User: How can an antibody grip a helical surface where greasy side chains lie among charged ones? The target is a bacterial Roadblock/LAMTOR2 domain-containing protein.

Target: MNKTDQVCQKIVSEFESVLAFGVVDLFSGKILGLFHTIPYFQQDYIDAVVAASVDLFRGKSITRIEALLAEQRGTQPRHLIEEVFMTTQSTYHFMRILPSKNVLVVLITERRISQAKGWSLLRLAMGDIEHVLQAD

Starting Fv: VH: QVQLQQSGAELARPGASVKLSCKASGYTFDDYAIQWLKQRPGQGLEWIGAIYPVLDYTKFTQKFKDKATLTADKSSTTAYMQLSSLASEDSAVYYCARTDFEKKYLDYWGQGTTLTVSS VL: QAVVTQESALTTSPGETVTLTCRSSTGAATTGHSLNWVQEKPDHLFTGLIGGASNRFPGVPARFSGSLIGDKAALIITGAQTEDEAIYFCALIMLFPGVFGGGTKLTVL

The two are predicted to dock like this:
Amino acid sequence: MNKTDQVCQKIVSEFESVLAFGVVDLFSGKILGLFHTIPYFQQDYIDAVVAASVDLFRGKSITRIEALLAEQRGTQPRHLIEEVFMTTQSTYHFMRILPSKNVLVVLITERRISQAKGWSLLRLAMGDIEHVLQAD
Amino acid sequence: QVQLQQSGAELARPGASVKLSCKASGYTFDDYAIQWLKQRPGQGLEWIGAIYPVLDYTKFTQKFKDKATLTADKSSTTAYMQLSSLASEDSAVYYCARTDFEKKYLDYWGQGTTLTVSS
Amino acid sequence: QAVVTQESALTTSPGETVTLTCRSSTGAATTGHSLNWVQEKPDHLFTGLIGGASNRFPGVPARFSGSLIGDKAALIITGAQTEDEAIYFCALIMLFPGVFGGGTKLTVL
């Protein structure tokens, strides 16, 4: 278990209603760290969720919006999405860019957690993620 | 201006309990954790534990797990530490200090509360 | 669990540059981001100086700086002043829990 996995594990293990925590390289789409307590999650499902999450921030639709906005402003395109909150019937997804490392941090929780708590948990972990990625 | 104002000196008997306070002002209380530390003469600083008010979460070092209880009142922006079953080794100066969640900057400290436990 | 080691005491003179060091048992990779320097002056006056190994907090004099040198964190006081006589603590603020070094007593003669 690498150092990034260990940070993910601490977040999931120390807090109730936390289901998964993950760190994804935005350039390659590769998982840099992951921990979850969902025993029926298979690798192909995890890979699909990661790809979909990356697509929210770097996919064709958002890239087109970024290009159109840059054209209107007479500037170079830049990435616009910094964070995403998504709900399903059973889960909350908190996703935020760590721009210093070009990674996406993803926290998945049950819906009974407050949104404020979810974002605070993600912020709590992001400093440690930045640190362990510097050691890389 | 960020300020952590701690309660005044306490004198207690062995076996009693005491509740120390740390009133925070000048910042958004829920955006920070409050750390609690102990200093005895000649023994440096010891970490007691931390409270994360927005998370409703506390964490302690193993030594203080059964000695200290941390709470917070968001409406008064005040953190509390209760010390139980007091003994002479609990005589010390106790500090609160804040940390932000992401950068973990330990920038502002309270002035300390002196606890004296005497028979 | 991490152990943080500092010099027990250092002596300098006004105007000199002095370097205090801090080593973590977990290595330089864990001392950088989460590492704080804290000053204790007489009558238990604690003030944060530096966070993230190198980021000086607002109001801290420019003569204080922090860096990573090899496997150690360093607090550098460029042009020490008599009021800098204090105890300096290095602290690691980990996710759970934090660890303090033993402190370095700096004497300015």

Expert: It has to cover nonpolar patches without stranding charges. Structures and outcomes here are all predictions, with no affinity measurements behind them. Binder residues are marked HC (heavy chain) or LC (light chain) and numbered sequentially along each chain; unmarked residues are the target's.

User: HC E102 pairs with R96 and touches M126, LC A29 grazes H131 and A135, and LC S34 has no steady contact. Would I regret ordering HC E102->I + LC A29->L + LC S34->L?

Expert: Probably; predicted binding is far worse, with no reliable pose. Losing the salt bridge may contribute.

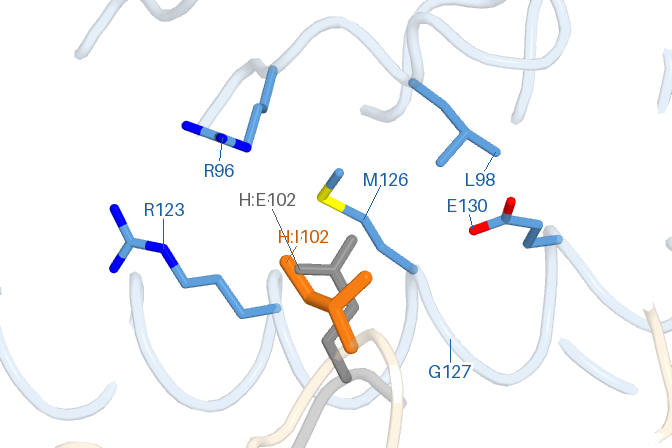
HC E102->I near R96 and M126, with the old side chain gray, the new orange and target residues blue. Dashes in these pictures mark polar contacts in a single prediction; the description keeps to bonds found in a majority of the models.

User: HC Y57 hydrogen-bonds to E14 and touches F15, while HC K59 pairs with E14. Does HC Y57->G + HC K59->A + HC E102->P + LC S34->Q favour binding?

Expert: It strongly disfavours modelled binding. No clear pose emerges, plausibly because E14 and R96 both lose partners.

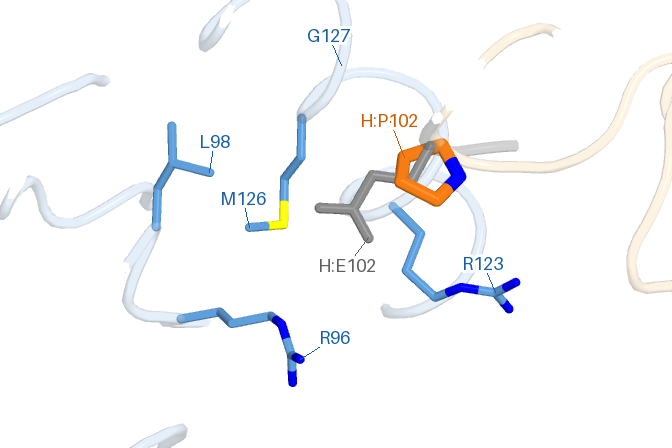
HC E102->P near R96 and M126.

User: HC Y52 touches L124, and HC L55 nestles among F15, K117, S120 and L121. Rank HC Y52->F + HC L55->I against the parent sequence.

Expert: The parent sequence is predicted to bind far better. The mutant's placement is uncertain; perhaps isoleucine's branching near the backbone fits that niche poorly.

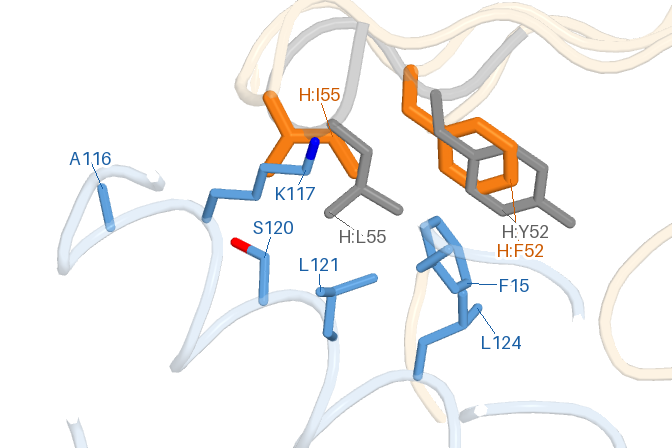
HC Y52->F + HC L55->I near F15, L121 and L124.

User: HC F101 lies against S120, R123 and L124; HC K104 bonds to D128 and L124's backbone; LC M94 lacks steady contact. Would I regret HC F101->Y + HC K104->R + LC M94->P?

Expert: No, predicted binding improves, making this the parent sequence. Both HC positions keep their contacts, LC T31 reaches H131, and LC H33 hydrogen-bonds to D128. Arginine's broad charged group may suit D128, though no mutation is isolated.

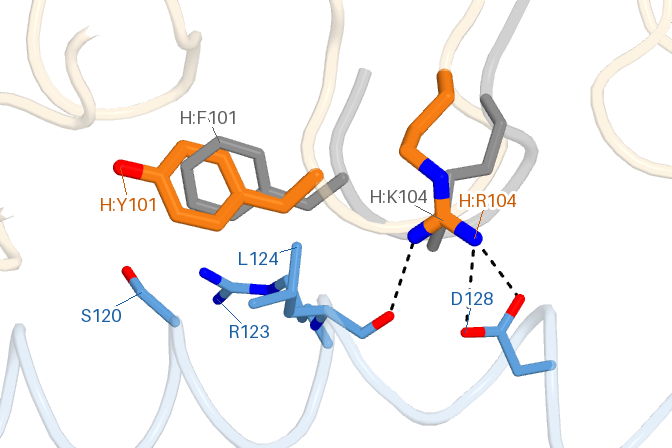
HC F101->Y + HC K104->R near S120, L124 and D128.

User: HC Y52 now grazes L124, HC E102 still pairs with R96, and LC T31 touches H131. Comment on HC Y52->L + HC E102->D + LC T31->S.

Expert: It heavily disfavours computed binding and leaves the pose unresolved. Aspartate keeps the charge but may fall short of R96.

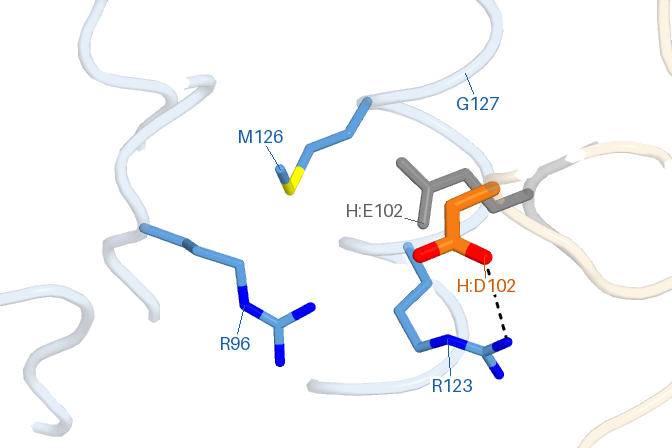
HC E102->D near R96 and R123.

User: HC L55 adjoins K117, HC K59 pairs with E14, and LC H33 contacts G127, D128 and H131. How does HC L55->R + HC K59->S + LC H33->Y rank?

Expert: The parent sequence is expected to bind much more strongly. The mutant lacks a convincing pose, possibly from placing positive charge beside K117 while deleting a salt bridge.

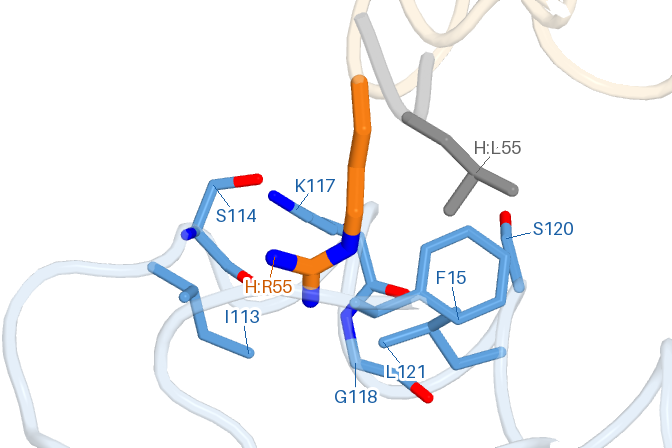
HC L55->R overlaid on the parent pose near F15 and K117.

User: LC L95 touches K10 and L124, while HC Y57, HC Y101 and HC R104 meet E14, L124 and D128 respectively. Would I regret HC Y57->F + HC Y101->E + HC R104->K + LC L95->S?

Expert: Probably; predicted binding drops sharply, without a dependable pose. Stripping nonpolar cover from L124 and the hydroxyl partner from E14 could both hurt.

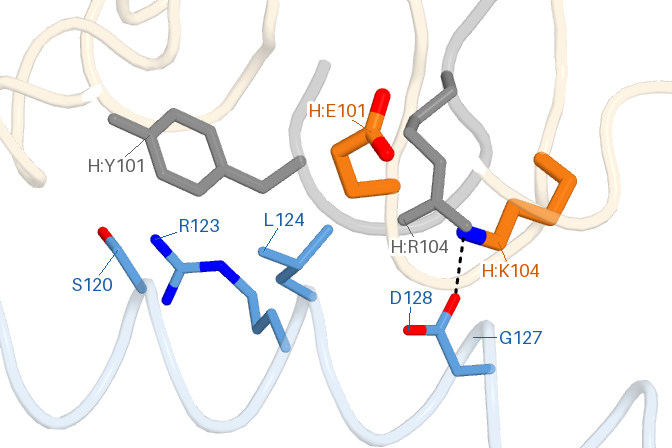
HC Y101->E + HC R104->K near L124 and D128.

User: Does HC R104->Y + LC L95->F, replacing partners of D128 and L124, favour binding?

Expert: It greatly disfavours binding in the prediction, and no pose is trustworthy. Tyrosine cannot form the salt bridge, and two rings may crowd L124.

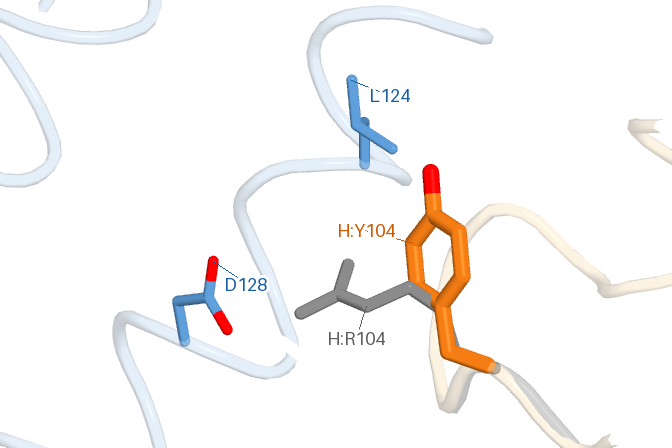
HC R104->Y overlaid on the parent pose near L124 and D128.

User: HC V54 touches A116 and S120, and LC L95 touches K10 and L124; HC T99 and LC S34 lack steady contacts. Rank HC V54->L + HC T99->S + LC S34->L + LC L95->I.

Expert: The mutant is predicted stronger and becomes the parent sequence. LC L34 covers G127, D128 and H131, while LC I95 touches L124 and D128, its backbone hydrogen-bonding to the latter. HC L54 keeps the same partners, LC T31 trades H131 for Q134, and HC Y101 loses R123. Broader packing around D128 may explain the gain.

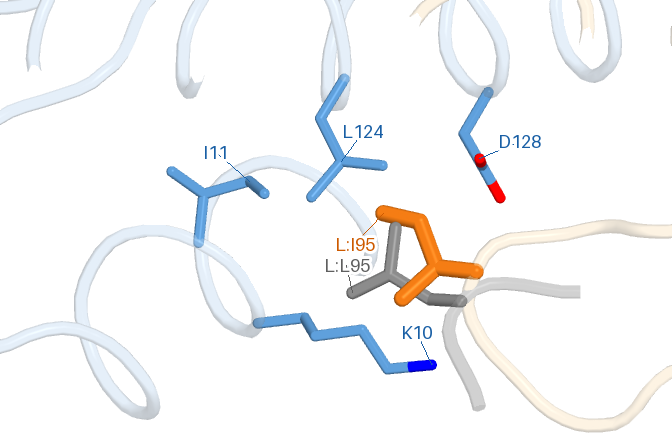
LC L95->I near K10, L124 and D128.

User: HC Y52 and LC I95 both rest on L124. Would I regret HC Y52->F + LC I95->R?

Expert: Probably; modelled binding worsens. HC F52 keeps L124, but LC R95 meets H131 instead, the pose shifts, and HC K59 loses E14. Arginine seems ill-suited to the nonpolar spot.

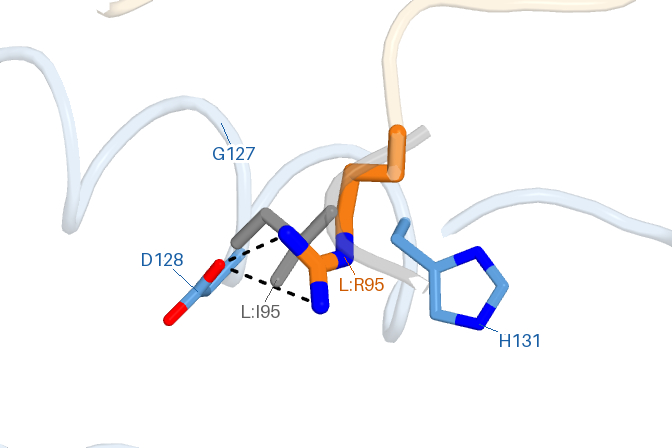
LC I95->R near D128 and H131, with the old binder overlaid on the new pose.

User: HC L55 sits by F15 and LC I95 by L124; HC E102 pairs with R96 but lies near like-charged E130. Comment on HC L55->Y + HC E102->Q + LC I95->F.

Expert: It strongly disfavours predicted binding, with no settled pose. Bulky rings and a lost salt bridge may outweigh any eased repulsion.

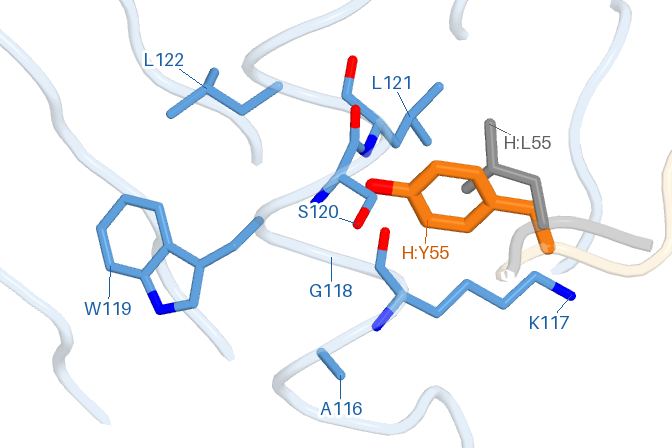
HC L55->Y overlaid on the parent pose near K117 and L121.

User: LC A28 brushes H131 and LC P94 brushes D128; HC L55 fills its niche and HC R104 pairs with D128. Rank HC L55->S + HC R104->Y + LC A28->G + LC P94->L.

Expert: The parent sequence is computed to bind far better. The mutant cannot be placed reliably, perhaps because serine underfills the niche and D128 loses its countercharge.

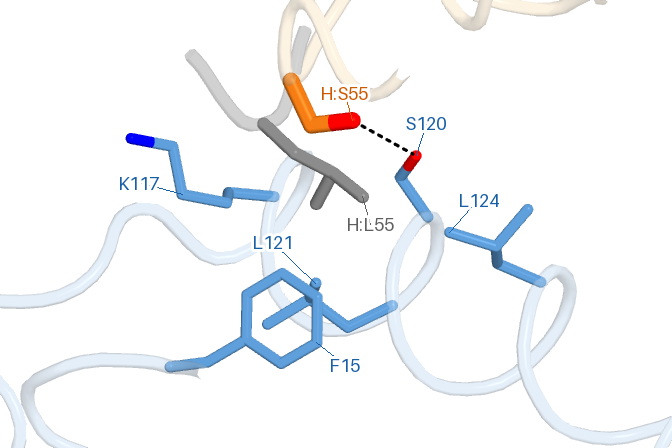
HC L55->S near F15 and L121.

User: HC Y101 and LC I95 cover L124, while HC R104 and LC L34 meet D128. Would I regret HC Y101->F + HC R104->P + LC L34->A + LC I95->L?

Expert: Probably; expected binding is much worse and the pose doubtful. Two mutations restore starting residues, so proline's missing charge and alanine's small size are likelier causes.

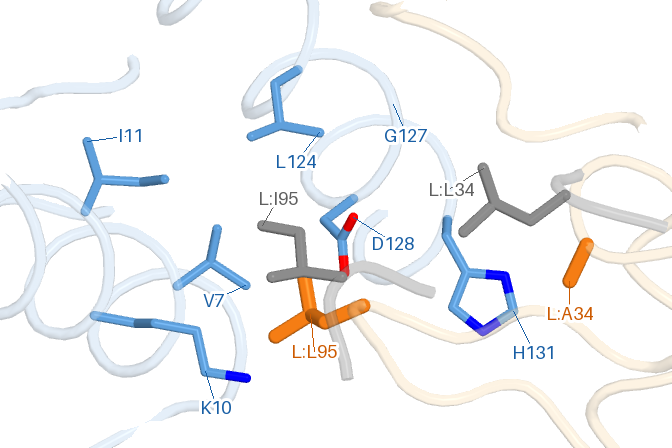
LC L34->A + LC I95->L overlaid on the parent pose near L124, D128 and H131.

User: HC L55 touches F15 and L121, LC H33 touches E130 and H131, and LC G27 has no steady partner. Does HC L55->E + LC G27->H + LC H33->L favour binding?

Expert: It disfavours modelled binding severely, giving no credible pose. Burying a carboxylate against F15 and L121 is probably costly.

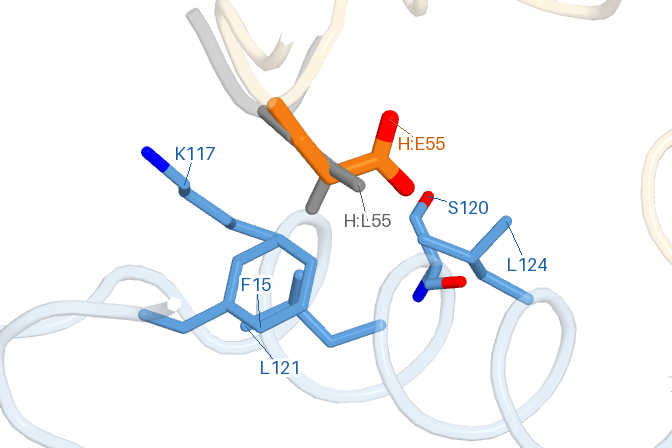
HC L55->E near F15, K117 and L121.

User: LC F96 only skims K10, and LC H33 remains against E130 and H131. Rank LC H33->S + LC F96->Y.

Expert: The mutant appears stronger in the prediction and becomes the parent sequence. LC S33 hydrogen-bonds to Q134 and, through its backbone, H131; LC Y96 rests against K10. LC T31 also bonds to Q134, and HC E102 no longer lies close to E130. A small polar residue may let the loop settle, though tyrosine could contribute too.

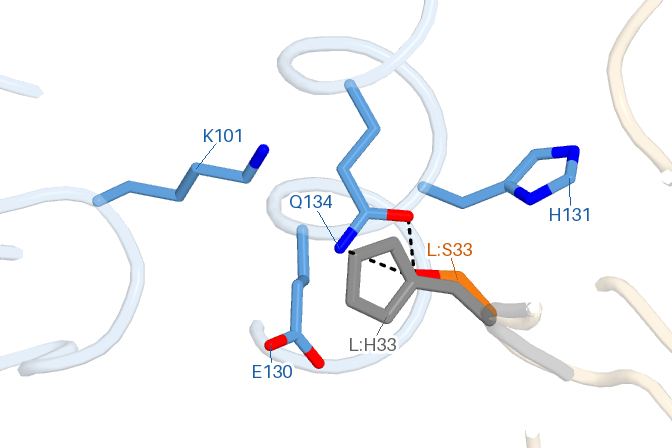
LC H33->S near E130, H131 and Q134.

User: LC P94 grazes D128, and LC P97 makes no steady contact. Would I regret LC P94->M + LC P97->E?

Expert: No, predicted binding improves, and both are kept. LC M94 and LC T26 reach H131, although LC S33 loses its backbone bond there. LC E97 has no steady partner, so contacts leave its role unexplained.

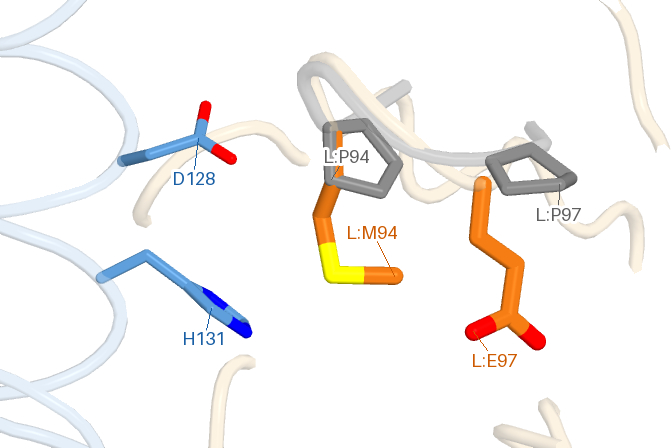
LC P94->M + LC P97->E, shown with D128 and H131.

User: Which design is best overall, and what does this target want?

Expert: That last mutant, predicted to bind far better than the start: VH: QVQLQQSGAELARPGASVKLSCKASGYTFDDYAIQWLKQRPGQGLEWIGAIYPLLDYTKFTQKFKDKATLTADKSSTTAYMQLSSLASEDSAVYYCARSDYEKRYLDYWGQGTTLTVSS VL: QAVVTQESALTTSPGETVTLTCRSSTGAATTGSLLNWVQEKPDHLFTGLIGGASNRFPGVPARFSGSLIGDKAALIITGAQTEDEAIYFCALIMIYEGVFGGGTKLTVL

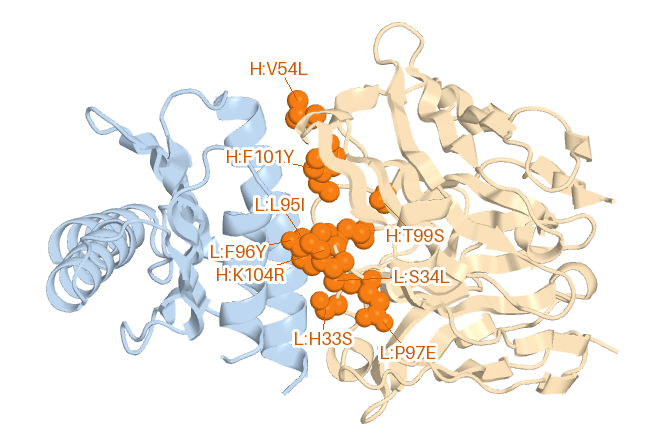
The final complex, with the target pale blue, the binder pale orange and changed side chains as orange spheres.

It carries HC V54->L + HC T99->S + HC F101->Y + HC K104->R + LC H33->S + LC S34->L + LC L95->I + LC F96->Y + LC P97->E. Mutations always come in groups, so individual preferences are inferred.

The predictions favour a nonpolar centre: HC L55 against F15 and L121, with HC Y52, HC Y101 and LC I95 over L124. Around it they favour complementary partners: HC K59 and HC Y57's hydroxyl for E14, HC E102 for R96 and R123, HC K103 for E130, and HC R104 for D128. Near H131 and Q134, they favour nonpolar LC L34 and LC M94 beside small, polar LC T31 and LC S33. They argue against replacing HC L55, shortening or neutralising HC E102, removing HC R104's charge, or making LC I95 polar or aromatic.